Substitutions in a helical minibinder against a rhodanese domain

A tryptophan near the C-terminus, preceded by an isoleucine and an aspartate, marks a surface of mixed nonpolar and charged character on the target, a rhodanese domain-containing protein from the Candida/Lodderomyces clade.

The target sequence is: MSRLYSISDIKLIKPATLYKWITTCHSPNGTFQVIDVRDSDYVGGHIRGSWNYPASDLNGSKILELQQRIYDAKIKDVVFHCMLSQARGPKSALKFLRSLDDIVDPEMQRYFQQDDVRVYILKGGFTEWAGEYGPNSEVTEDFAEDIWGFGS

The starting binder, with two helices in 89 residues, is: GNPSEEEIEIRRRIEETYRMIQELIRKLAKFLAKSARVIRRKAKKKKKKSSKSLKERIEAFIAIAKEFIREIIYLLEQLEELIKLLESQ

All structures and outcomes are computed rather than measured, each effect coming from a comparison of predicted interfaces. Every mutant is made from the incumbent, the best design so far, and judged against it.

V38F/K42L/A63L is predicted to impair binding. In the incumbent, Val38 of the first helix rests against target Asp146, which Lys42 grazes, and Ala63 of the second helix lies against target Asp41. Larger nonpolar groups may fit poorly beside these carboxylates, but the mutant cannot be placed reliably enough to tell.

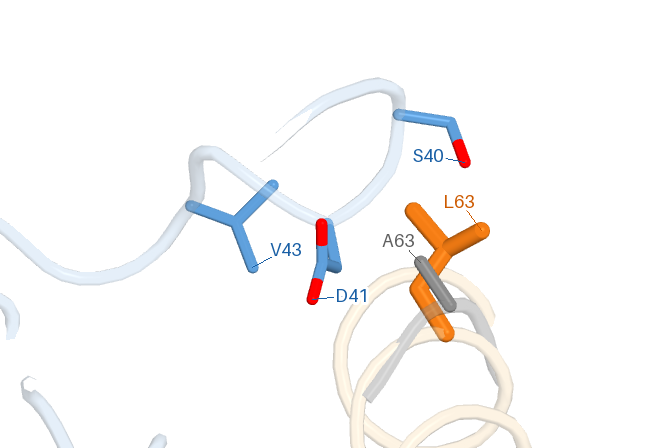
A63L beside target Ser40, Asp41 and Val43, with the old side chain gray, the new one orange and target residues blue. In every panel, a dashed line is a polar contact in that particular model; the text goes by what most predictions agree on, which may be fewer bonds.

E7A/E16D/M20R ranks about level with the incumbent and is not kept. Binder positions 7 and 16 make no lasting contact before or after. Arg20 forms a hydrogen bond to target Gln86, which methionine only brushes, perhaps gaining little because water can satisfy both groups.

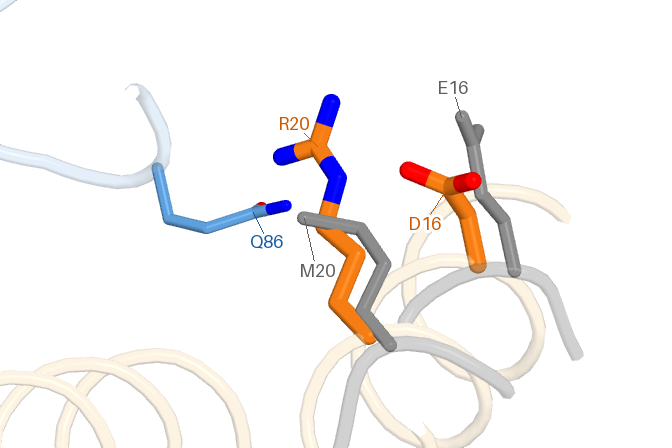
M20R and E16D, with target Gln86.

The calculation disfavors V38R/K42N/F68V. Besides altering two binder residues facing target Asp146, it shrinks Phe68, which sits against target Leu84. Lost nonpolar packing is a plausible cost, although the new binding geometry is uncertain.

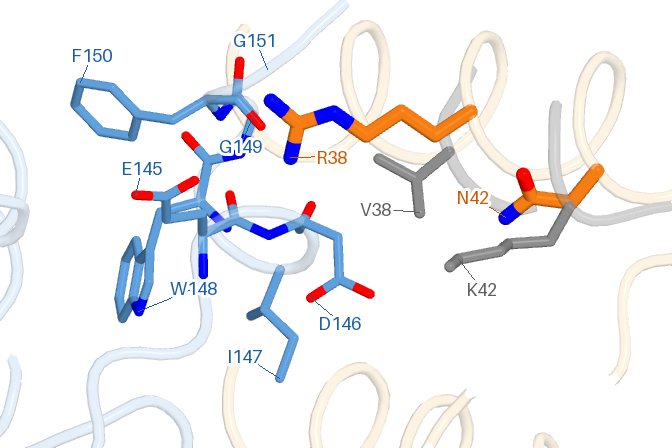
V38R and K42N, overlaid on the incumbent's pose, with target residues Glu145 through Gly151.

Predicted affinity decreases with R37A/F61W/E67L. The incumbent's Arg37 hardly reaches the target, whereas Phe61 meets target Ile147, and Glu67 lies among target Asp41, Met83 and Arg88, forming a salt bridge with the last. Without a dependable model of the complex, the effects of the larger ring and the lost charges cannot be separated.

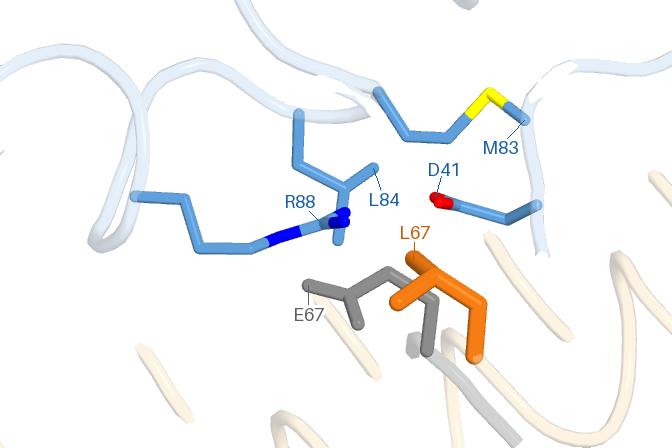
E67L among target Asp41, Met83, Leu84 and Arg88.

K34E/V38N/F68L ranks lower. It reverses the charge of a binder lysine that skims target Trp148 and Gly149, makes the contact with target Asp146 polar, and removes the ring from beside target Leu84. Repulsion between the new glutamate and Asp146 is conceivable, but the mutant's placement is doubtful.

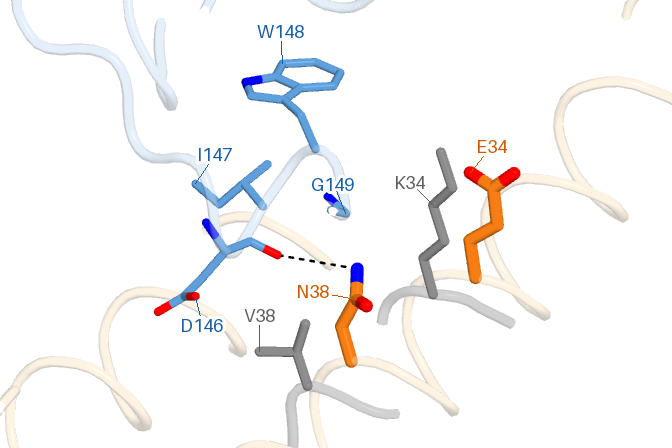
V38N and K34E, with target Asp146, Ile147, Trp148 and Gly149.

F31I/A60N/F68W is disfavored by the calculation, and no clear binding mode emerges. Binder Phe31 and Ala60 both adjoin target Ile147 in the incumbent, and Ala60 also meets target Val43. Reshaping this nonpolar cluster while enlarging the ring at target Leu84 may spoil the fit.

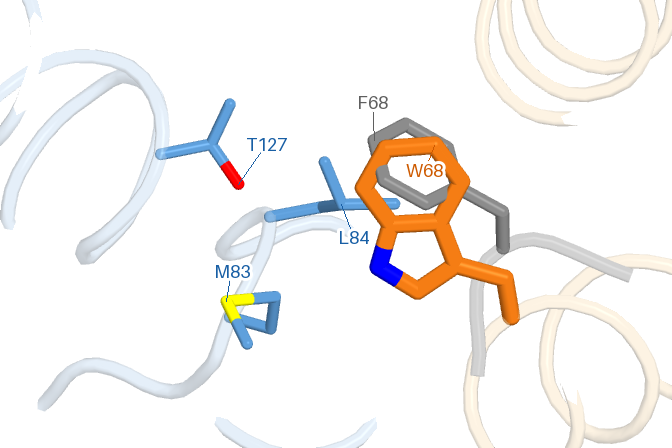
F68W beside target Met83, Leu84 and Thr127.

R41Q/F68Q/E71F is predicted to weaken binding. The incumbent's Arg41 hydrogen-bonds to the backbone of target Gly151, its Phe68 and Glu71 share target Leu84, and Glu71 also meets target Ala87. The mutant has no trustworthy pose. Every replacement of Phe68 so far accompanies a decline, suggesting that phenylalanine suits Leu84, though none is tested alone.

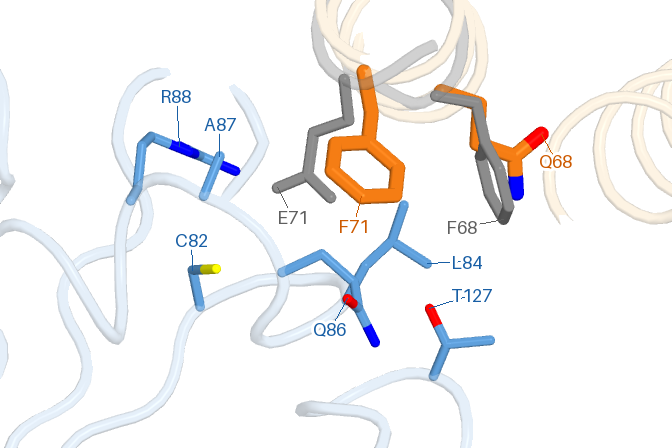
E71F and F68Q, with target residues including Leu84, Gln86 and Ala87.

With K42R/E67N/E71K, predicted affinity decreases sharply. The substitution at binder position 42 is conservative, but the other two remove a pair of acids and add a lysine in the neighborhood of target Arg88. Charge repulsion is a reasonable inference, which the poorly defined complex cannot confirm.

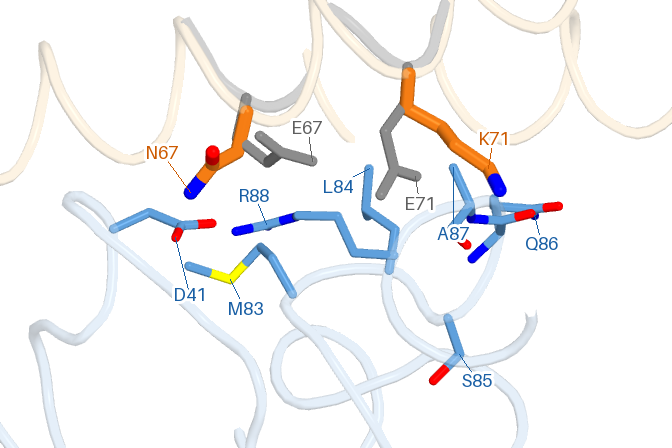
E67N and E71K, overlaid on the incumbent's pose, with target Asp41 and Met83 through Arg88.

M20Q/L24Y/K34N ranks far higher and replaces the starting design as incumbent. Binder Tyr24 keeps leucine's packing against target Leu84 and Gln86 and adds a hydrogen bond to Gln86, which position 20 still only grazes. Binder Asn34 replaces a glancing lysine contact with hydrogen bonds to the backbone of target Asp146 and Ile147.

The surroundings also shift. Binder Glu71 gains a hydrogen bond to the backbone of target Ala87, and binder Ala63 and Tyr74 reach target Ser40 and Gln86, respectively, while binder Arg41 and Ala60 draw back from target Ser152 and Ile147. Tyr24 and Asn34 are the likeliest contributors, since rigid or short side chains give up little freedom on bonding, but their shares are unknown.

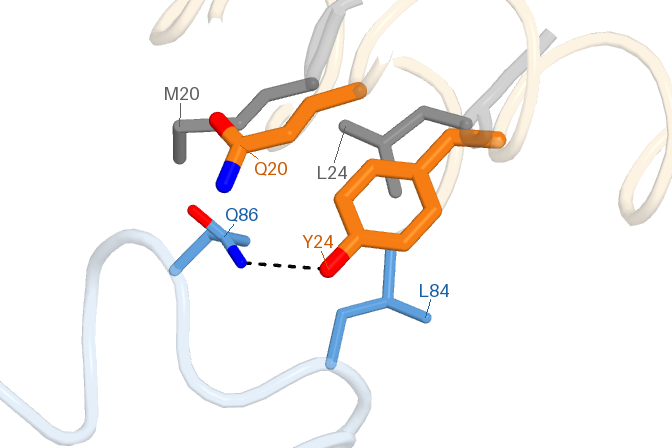
L24Y and M20Q beside target Leu84 and Gln86.

I62A/E67V/E71D is predicted to improve binding and is carried forward. Binder position 62 stays out of contact. Val67 gives up the salt bridge to target Arg88, but removes a negative charge from beside target Asp41 and fits against both residues and target Met83. The shorter Asp71 still touches target Leu84 and Gln86, without glutamate's backbone hydrogen bonds.

Binder Leu75 now reaches target Gln86, and binder Arg70 meets target Arg88 despite their like charges, while packing against target Ser40 and Ala87 lapses. Relief of the repulsion at Asp41 may outweigh these costs. Leucine and asparagine also remove that charge in lower-ranking mutants, however, so either valine's shape or the accompanying substitutions probably matter.

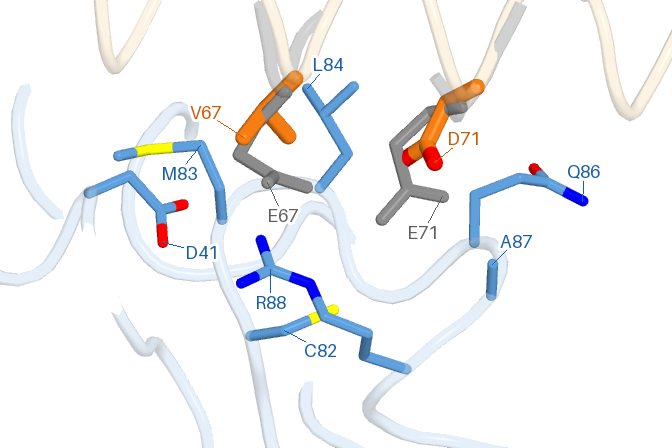
E71D and E67V, with target residues including Asp41, Met83, Leu84, Gln86 and Arg88.

A29R/I64L/S88A is strongly disfavored by the calculation. Binder positions 29 and 88 have no steady target contact in either form, so suspicion falls on position 64. Isoleucine there nestles among target Val43, Met83 and Trp148, whereas leucine exchanges Trp148 for Asp41. Moving the side-chain branch seems to trade a nonpolar partner for a charged one, though indirect effects of the other substitutions remain possible. New contacts from binder Phe68 to target Met83 and binder Tyr74 to target Ala87 do not compensate.

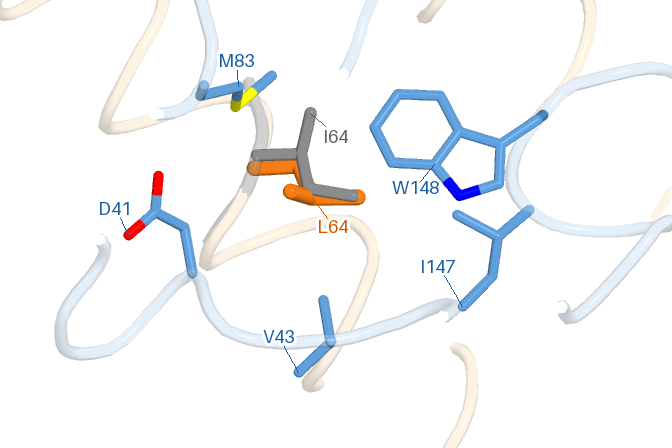
I64L among target Asp41, Val43, Met83, Ile147 and Trp148.

S4A/E7A/Q20R leaves predicted affinity essentially unchanged, and the incumbent stands. Binder positions 4 and 7 remain clear of the target. Arg20 again turns a slight contact with target Gln86 into a hydrogen bond, without evident benefit.

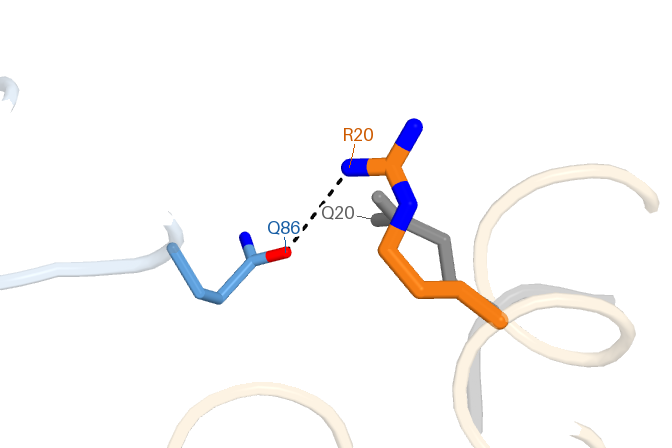
Q20R beside target Gln86.

A63E/I64P/Y74F ranks far lower and cannot be positioned with confidence. Glutamate replaces a binder alanine next to target Asp41, inviting repulsion. Proline removes the isoleucine that reaches target Trp148 and probably distorts the second helix. Binder Tyr74, against target Gln86, also loses its hydroxyl, at unknown cost.

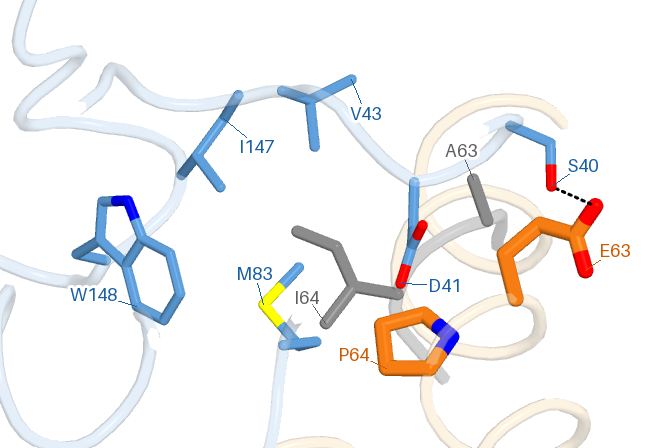
I64P and A63E, with target residues including Asp41, Val43, Met83 and Trp148.

R57Y/A60L/A63N is predicted to impair binding severely. It removes the salt bridge from binder Arg57 to target Asp146 and enlarges the alanines facing target Val43 and Asp41. The resulting arrangement is uncertain, but every enlargement of either alanine accompanies a decline, as expected if the helix needs to lie close here.

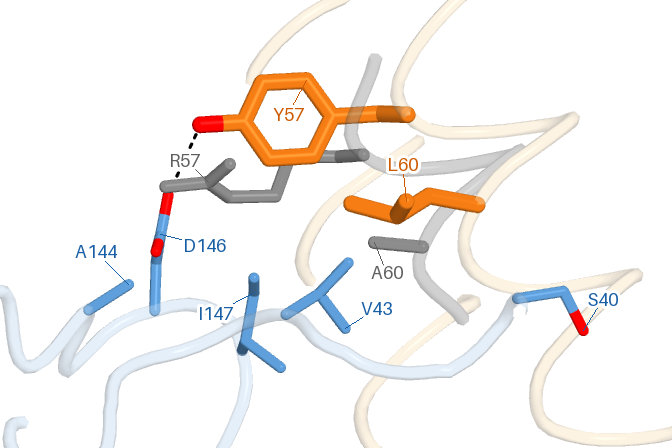
R57Y and A60L, with target Ser40, Val43, Ala144, Asp146 and Ile147.

For N34A/R41A/K42S, predicted affinity decreases greatly. Binder Ala34 cannot make asparagine's hydrogen bonds and merely skims target Gly149, while positions 41 and 42 lose contacts that are already marginal. Binder Arg57 also parts from target Ile147, and binder Asp71 from target Gln86. The pattern points to Asn34 without isolating it.

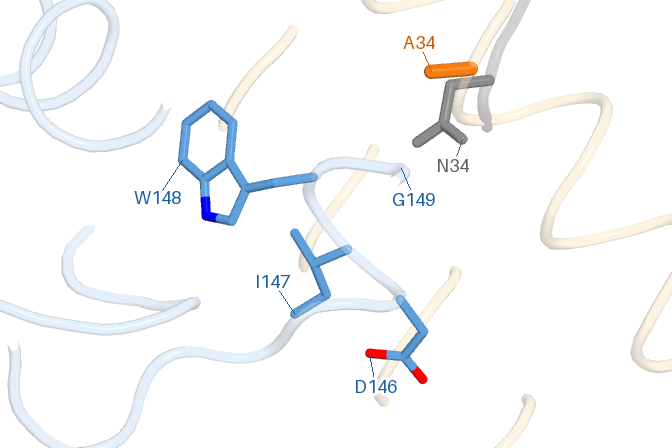
N34A beside target Asp146, Ile147, Trp148 and Gly149.

The best design overall carries M20Q/L24Y/K34N/I62A/E67V/E71D. It ranks far above the start and has a confidently predicted interface.

Its sequence is: GNPSEEEIEIRRRIEETYRQIQEYIRKLAKFLANSARVIRRKAKKKKKKSSKSLKERIEAFAAIAKVFIRDIIYLLEQLEELIKLLESQ

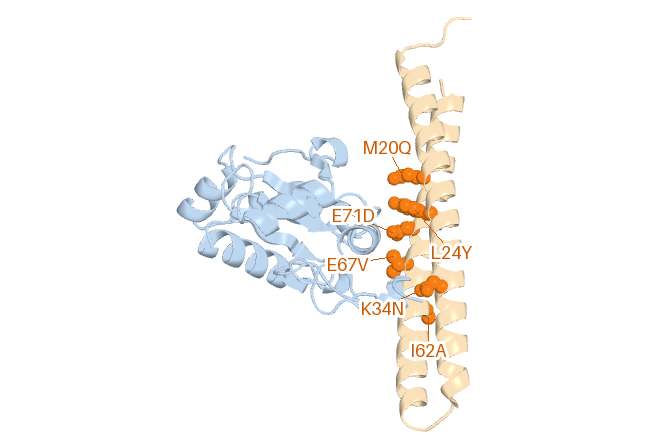
The final complex, with the target pale blue, the binder pale orange and side chains that differ from the start as orange spheres.

The predictions favor a binder with a closely fitted nonpolar center: Ile64 against target Val43, Met83 and Trp148, Phe31 and Phe61 against target Ile147, and Phe68 against target Leu84. Around it they favor specific polar partners, with Tyr24 bonding to target Gln86, Asn34 to the target backbone at Asp146 and Ile147, and Arg57 pairing with target Asp146. Along the binder's second helix, the preferred combination is alanine at 60 and 63, a compact neutral valine at 67 and a short acid at 71.

Since substitutions are tested in groups, each preference is an inference. On that basis, the calculations argue against enlarging binder positions 60 and 63, placing leucine or proline at 64, replacing Phe68, putting a positive charge at 71, or removing the polar groups at 34 and 57. An extra hydrogen bond from position 20 offers no apparent gain in predicted affinity.